Client: The target is a CinA family protein from an unclassified Novosphingobium.

Target sequence: MLEVLAAVGAEAGALLKQRQETIAVVDGSTGGLISASLLAMPGASAFYLGGGVIYTLKGRRMVLGHAPGSLRGYTSAQEDYALAQARLMRERYGSDWAIAETGASGGSSHPLGVASGTSAIGVVGPDGIEASVRLTTESDDRLANMQAFTSAALILLRDTLAAHSGA

Starting nanobody, numbered sequentially: QVQLQESGGGLVQPGGSLRLSCAASGSTEPFDAMGWYRQDPGKGRELVALILLNGFPAYAGSVKGRFTISRDNAKNTVYLEMSSLKPEDTAVYYCNAFRLRLGEESKNFWGQGTQVTVSS

Co-folded model of the target and the binder:
């Protein structure tokens, strides 16, 4: 599984390296796979500044460093929430880019209001560049969902980088 | 409505070959990624191979050099050529397609699965 995801991650990593730009990462339900896929590329220290896995509200505060209550009203697996996390992470790390994922990978228990197999990904970059998607897999297979969400995140990142060539 | 239909599974001896196909209906545009997962009983599905819209392929280490993924965007179809098959390749193989939609809901689509059995 990681070798496939790392190959996709290297596509995005190559664009970041070519642009001489940096990225910070928030993994949610992806569990660290976005970071791992980018870090698997040799020379990733040229573009990868850091990241965090946010799985709980306490973890969210620790990773994002946000003011108490400033993220009130957001729900998991929503695009505005993914973008809010990416903006905070971009500012906290001082990176050129940030990517954030928030979702529900499934298994046995789901929070109210978030269906299994749902994720949102947000990418933020220079000059006000933002892109986001919401993804459904219609599956309760946790392992498959984590891989699908990671693939979607890496594809969104690559496409956003490619569409906004460095001037 | 997008539907994925796999074909080409079956029983084969070790060292044999199979070609899986997965045709998408209900969409006129190509998918951003198509691929194959496989599932052993009692386990989650694992990504085996993925091919991006531009033709870039990626493989799991256990199948690299033995499997070849390809796609025909005009037919909205993905293929998996499997050679040098081993008993460990026995699984249900699921087609997957991903369509990225900015400003709308993006979706992963799944086929129903096709059984591949490698035994003497």
């Amino acid at each position: 599984m990681l070798e496939v995801l790392a190959a996709v991650g290297a596509e995005a990593g190559a664009l970041l390296k070519q642009r001489q730009e940096t990225i910070a990462v928030v993994d949610g339900s992806t569990g660290g796979l976005i970071s791992a896929s980018l870090l698997a590329m040799p020379g990733a220290s040229a573009f990868y500044l850091g990241g965090g896995v946010i799985y709980t509200l306490k973890g969210r505060r620790m990773v994002l460093g946000h003011a108490p209550g400033s993220l009130r009203g957001y729900t998991s697996a929503q695009e505005d929430y993914a973008l809010a996390q990416a903006r905070l992470m971009r500012e906290r790390y001082g990176s050129d880019w940030a990517i954030a994922e928030t979702g529900a990978s499934g298994g046995s228990s789901h929070p109210l209001g978030v269906a299994s197999g749902t994720s949102a990904i947000g990418v933020v970059g220079p000059d006000g560049i933002e892109a986001s998607v919401r993804l459904t897999t219609e599956s309760d297979d946790r392992l498959a969902n984590m891989q699908a969400f990671t693939s979607a995140a890496l594809i969104l990142l690559r496409d956003t980088l490619a569409a906004h060539s460095g001037a | 409505q997008v539907q994925l239909q796999e074909s080409g599974g079956g029983l084969v001896q070790p060292g044999g070959s199979l070609r899986l196909s997965c045709a998408a209906s209900g969409s006129t545009e190509p998918f951003d990624a198509m691929g194959w997962y496989r599932q052993d009983p009692g386990k989650g599905r694992e990504l085996v191979a993925l091919i991006l819209l531009n033709g870039f392929p990626a493989y799991a280490g256990s199948v690299k050099g033995r499997f070849t993924i390809s796609r025909d965007n005009a037919k909205n179809t993905v293929y998996l050529e499997m050679s040098s098959l081993k008993p460990e390749d026995t699984a249900v193989y699921y087609c997957n397609a991903f369509r990225l939609r900015l400003g709308e809901e993006s979706k992963n689509f799944w086929g129903q699965g096709t059984q591949v059995t490698v035994s003497s």

Consultant: All structures and binding effects here are computed, and would need experiments to confirm them.

Client: What happens with L53A+N54D+K107R in the nanobody?

Consultant: This variant outperforms the start in silico and becomes the working design. In CDR2, N54 only grazes target E11 and R158, whereas D54 forms a salt bridge with R158. In CDR3, R107 turns the lysine's marginal contact with target E138 into another salt bridge. Position 53 makes no lasting contact either way. Binder F98 and L100 gain packing against target S151 and I155 respectively, while binder W110 loses its hydrogen bond to the target T137 backbone. The charge pairs plausibly help, but no swap is isolated.

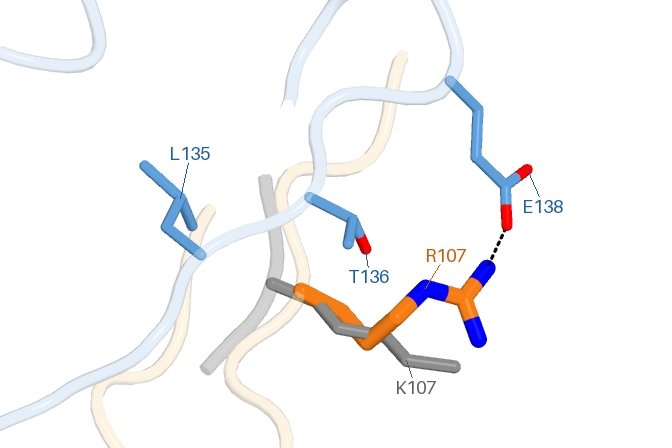
K107R beside target L135, T136 and E138, with the old side chain gray, the new one orange and target residues blue. These views use one predicted model apiece and draw its polar contacts as dashes; some don't hold up in repeat predictions, and the text doesn't count them.

Client: What about F56V+R101H?

Consultant: It underperforms the working design by a wide margin in silico. F56 in CDR2 lies against A7 and E11 of the target's first helix, and the smaller valine keeps only E11. In CDR3, arginine and histidine at 101 both just brush target V133. Lost packing may matter, but either swap could be responsible.

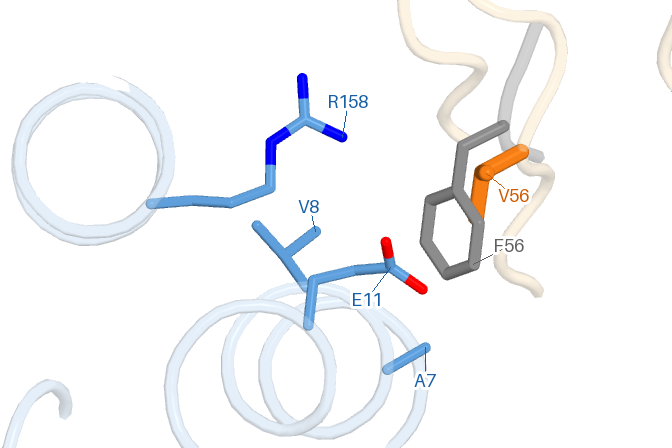
F56V with target A7, V8, E11 and R158.

Client: And L50V+L102P+R107V?

Consultant: In silico, this one underperforms. V50 in CDR2 sits more closely against target V4, and binder R45 gains contact with target A144, but V107 cannot form the salt bridge to target E138. P102 remains peripheral, like the leucine, though proline could constrain CDR3. Their separate costs are unknown.

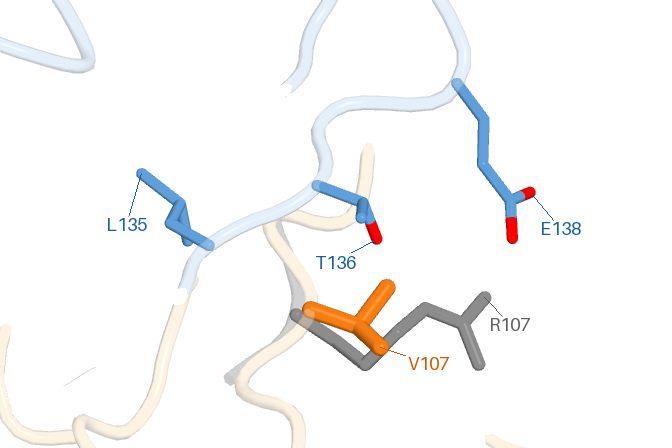
R107V with target L135, T136 and E138.

Client: How does R101Y fare alone?

Consultant: It underperforms in silico. The arginine only skims target V133, and the tyrosine has no persistent contact. So small a change at the interface does not explain the drop.

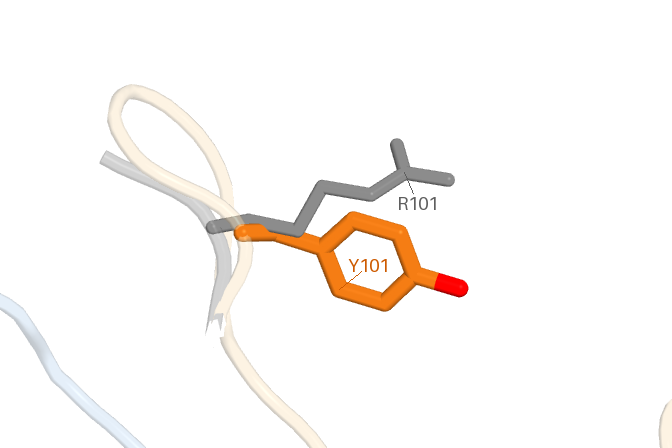
R101Y, with no target residue near enough to be drawn.

Client: What does F56I do?

Consultant: It comes out about level in silico, so F56 stays. Like valine, isoleucine keeps target E11 and loses A7. The ring therefore seems dispensable, and losing A7 is unlikely by itself to explain the large drop with F56V+R101H.

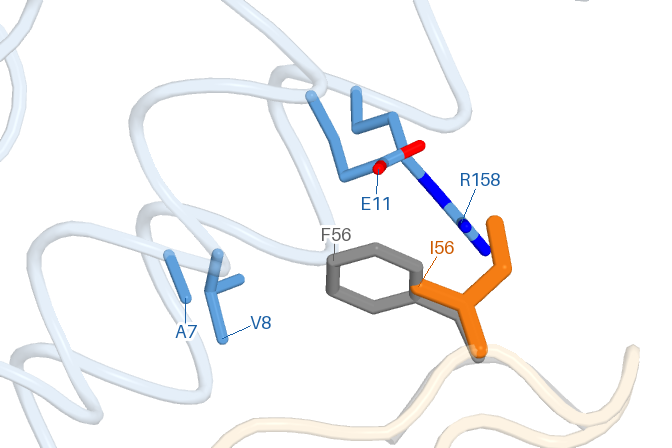
F56I with target A7, V8, E11 and R158.

Client: How about L52Y+D54N?

Consultant: The variant underperforms badly in silico, with no reliable binding pose. In the working design, CDR2's L52 rests against target I155 and R158, and D54 pairs with R158. Tyrosine may crowd that spot, and asparagine removes the charge. The starting design does bind with N54 in the model, so that reversal may not be the whole cause.

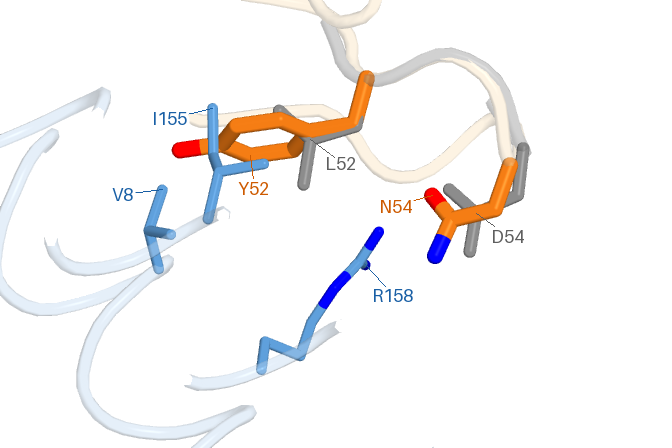
L52Y+D54N overlaid on the working design's pose, with target V8, I155 and R158.

Client: What comes of A33F+Y59L+R107N?

Consultant: It heavily underperforms in silico. F33 in CDR1 reaches target S151 and I155, where alanine hardly touches I155, but binder F98 loses S151, suggesting that the rings compete for space. N107 trades the salt bridge with target E138 for a hydrogen bond to T136. Position 59 stays marginal, and binder L47 gains target L5. The new contacts evidently do not compensate.

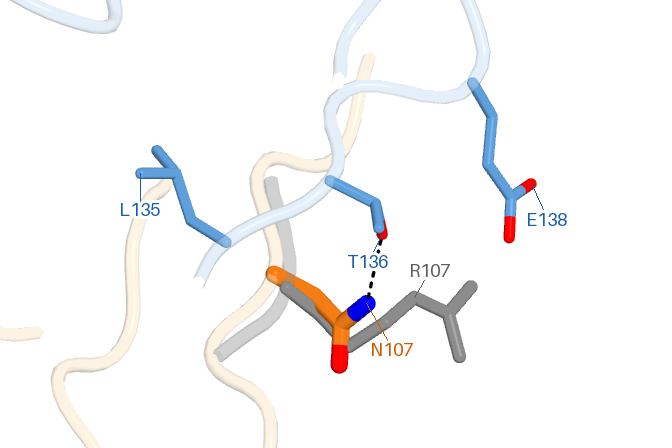
R107N with target L135, T136 and E138.

Client: And F56W+A58F+Y59W, all in CDR2?

Consultant: This underperforms severely in silico, and the model cannot place it with confidence. F56 and A58 normally sit against the target's first helix, with A58 on V4, while Y59 grazes target E3 and V4. Enlarging all three may overfill the space along that helix.

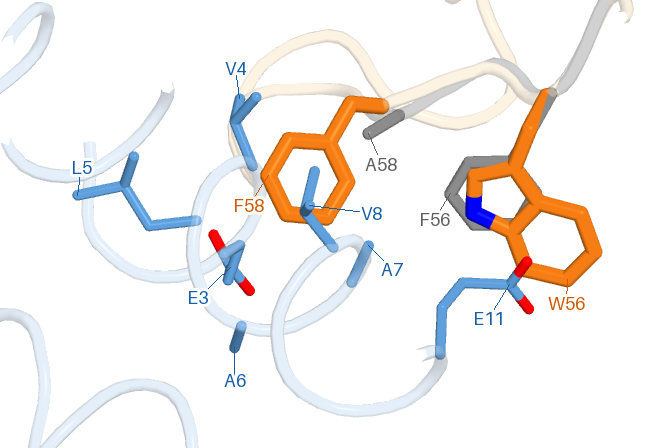
F56W+A58F overlaid on the working design's pose, with target E3, V4, L5, A6, A7, V8 and E11.

Client: What about F56W+E105N?

Consultant: Here the variant underperforms sharply in silico. W56 keeps target A7 and E11 and adds V8. In CDR3, N105 gives up the glutamate's salt bridge with target R134 and its packing against T136. Either the larger ring or the shorter, neutral side chain could be costly.

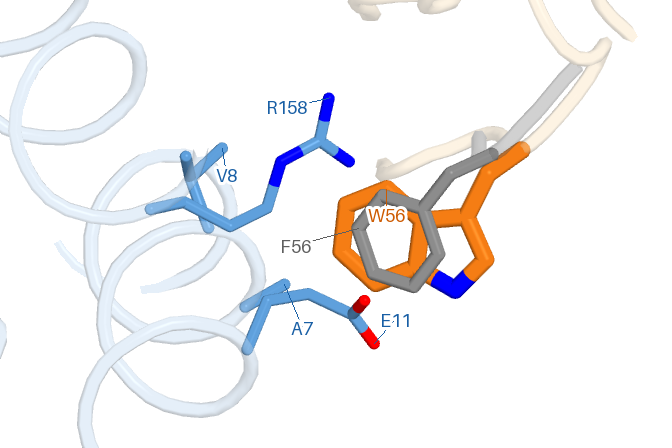
F56W with target A7, V8, E11 and R158.

Client: How does S106Y do?

Consultant: It greatly underperforms in silico. S106 in CDR3 makes backbone-to-backbone hydrogen bonds with target R134 and T136 and nestles against L135, pairing with the edge of a target strand. Tyrosine loses these and simply leans on T136. Its bulk probably holds the backbones apart.

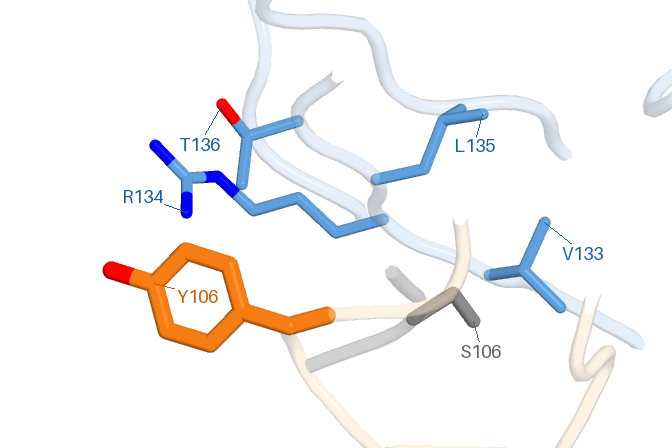
S106Y with target V133, R134, L135 and T136.

Client: And D54V?

Consultant: On its own, this swap underperforms drastically in silico and leaves no dependable pose. Valine cannot replace the aspartate's salt bridge with target R158, and it puts a branched hydrophobic group beside a charge. That supports a real role for D54.

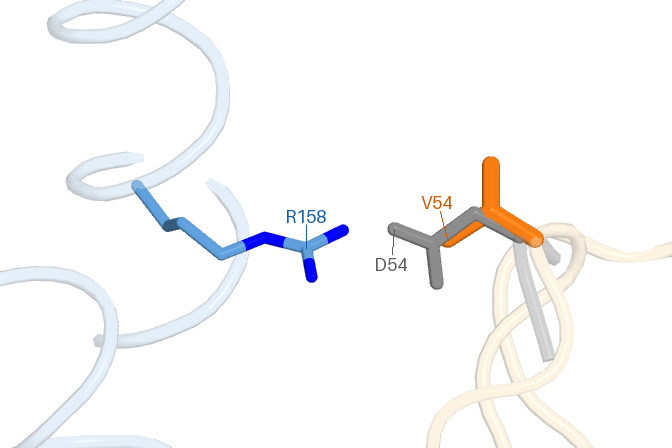
D54V overlaid on the working design's pose, with target R158.

Client: What happens with D54S+E104R+R107G?

Consultant: In silico it underperforms by a long way. The salt bridges to target R158 and E138 both disappear, and binder S106 loses its backbone bond to target T136, perhaps because glycine loosens CDR3. Position 104 only brushes target R134 with either charge, so the other swaps are likelier causes.

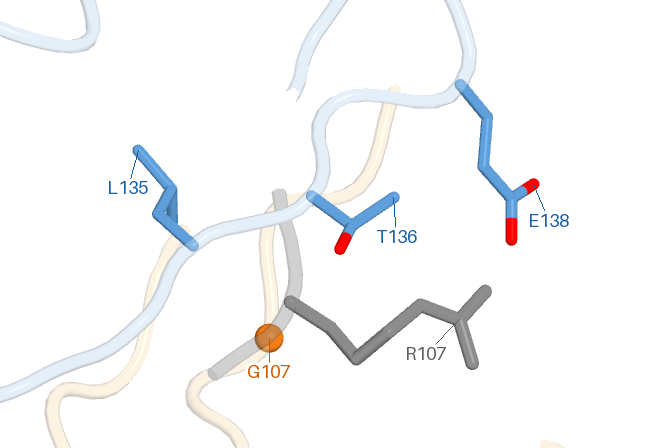
R107G with target L135, T136 and E138.

Client: How about D32S+E104R?

Consultant: This pair outperforms the working design in silico, and both swaps carry forward. D32 in CDR1 sits near target D159, another negative charge. Serine removes that pairing and lightly touches target I155. R104 remains marginal beside target R134. Relief of repulsion is the natural inference, though D32S is not isolated.

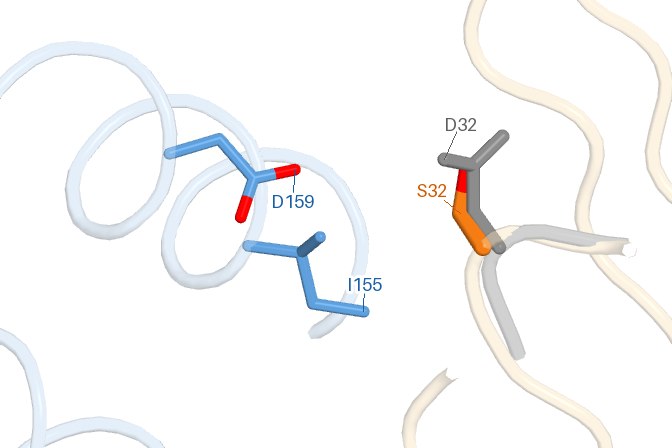
D32S with target I155 and D159.

Client: What does L102Y+R107F give?

Consultant: It roughly ties in silico, so the working design stands. Y102 settles against target V133 and L156, which leucine only skims. F107 replaces the salt bridge with packing against target T136 and E138. Gains may offset losses, so that bridge is not indispensable in every setting.

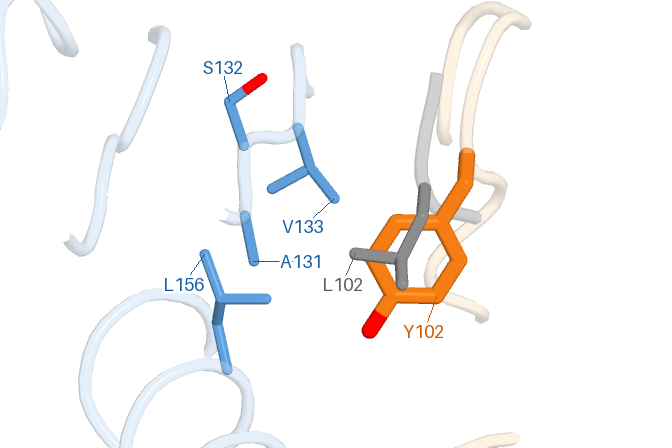
L102Y with target A131, S132, V133 and L156.

Client: And A58M?

Consultant: It underperforms markedly in silico. Alanine fits against target V4, while methionine reaches A7 and V8 instead. Binder F56 loses target A7, and binder L52 loses target R158. New contacts, including a salt bridge from binder R45 to target D141, do not make up for it. The longer side chain seems to shift how CDR2 sits.

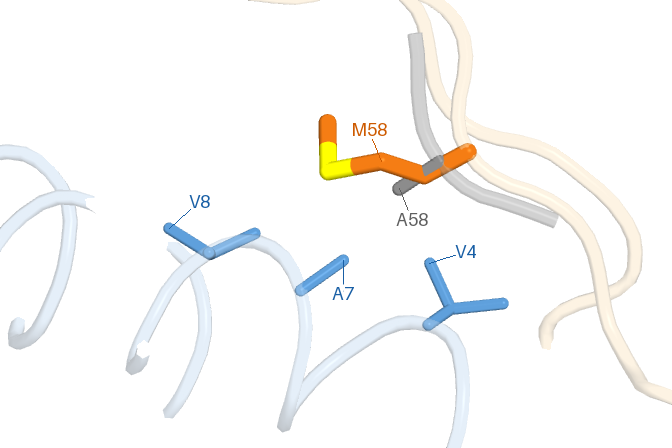
A58M with target V4, A7 and V8.

Client: What about N108V?

Consultant: In silico it outperforms the working design and takes its place. This CDR3 position keeps its backbone bond with target T136, while its packing moves from target L135 and T137 to T136 and T137. Binder L52 loses target R158, and binder E105 loses a hydrogen bond to target T136. The contacts alone do not explain the gain, but valine's preference for an extended backbone may suit the strand pairing.

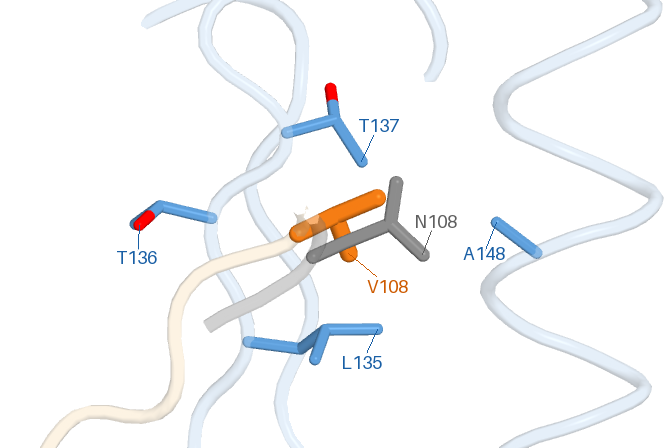
N108V with target L135, T136, T137 and A148.

Client: How does E105L fare?

Consultant: It performs about equally in silico and is not kept. Leucine loses the salt bridge with target R134 but lies along R134, L135 and T136. Binder G103 gains a backbone hydrogen bond to target E79, while binder S106 loses contact with target L135. Packing can apparently substitute for charge here.

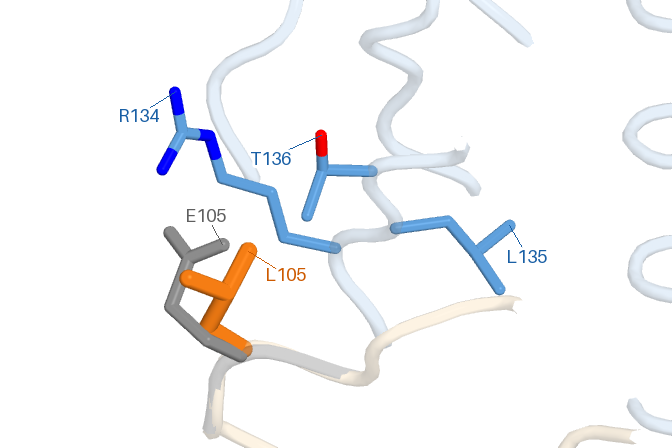
E105L with target R134, L135 and T136.

Client: And L100R+E105Q?

Consultant: The result is essentially unchanged in silico, so neither swap is adopted. L100 in CDR3 covers target V133, L135, A152, I155 and L156. Arginine keeps only V133 but forms a salt bridge with target D159, while Q105 hydrogen-bonds to target R134 in place of the salt bridge. Binder F98 also loses target S151 and I155. The new charge pair may balance the lost packing.

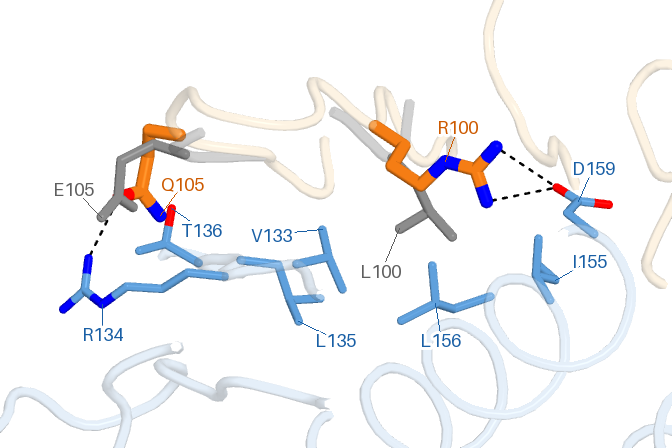
L100R+E105Q with target V133, R134, L135, T136, I155, L156 and D159.

Client: Which design is best overall?

Consultant: The one carrying D32S+L53A+N54D+E104R+K107R+N108V. It far outperforms the start in silico, with a confidently predicted interface.

Final sequence: QVQLQESGGGLVQPGGSLRLSCAASGSTEPFSAMGWYRQDPGKGRELVALILADGFPAYAGSVKGRFTISRDNAKNTVYLEMSSLKPEDTAVYYCNAFRLRLGRESRVFWGQGTQVTVSS

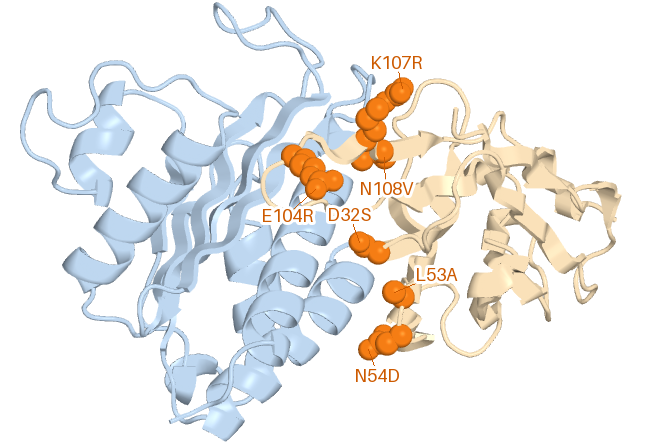
The whole final complex, with the target pale blue, the binder pale orange and side chains that differ from the start as orange spheres.

Client: What does this target want from a binder?

Consultant: The predictions favor a CDR3 that pairs backbone to backbone with target S132, R134 and T136, with a small serine at binder 106 and valine at 108. Binder L52, F98 and L100 cover the largely hydrophobic patch around target A152 and I155, while framework Y37, R45, L47 and W110 hold the region around target A144 and Q147. Against the first helix, binder 58 is best left small, and 56 accepts phenylalanine or isoleucine.

Among charges, they favor aspartate at binder 54 facing target R158 and, less certainly, a neutral residue at 32 near target D159. Binder E105 and R107 pair with target R134 and E138, although side chains that pack well can stand in. They disfavor bulk at binder 58 or 106, valine at 54 and tyrosine at 101, and extra contacts offer little when they displace the existing fit.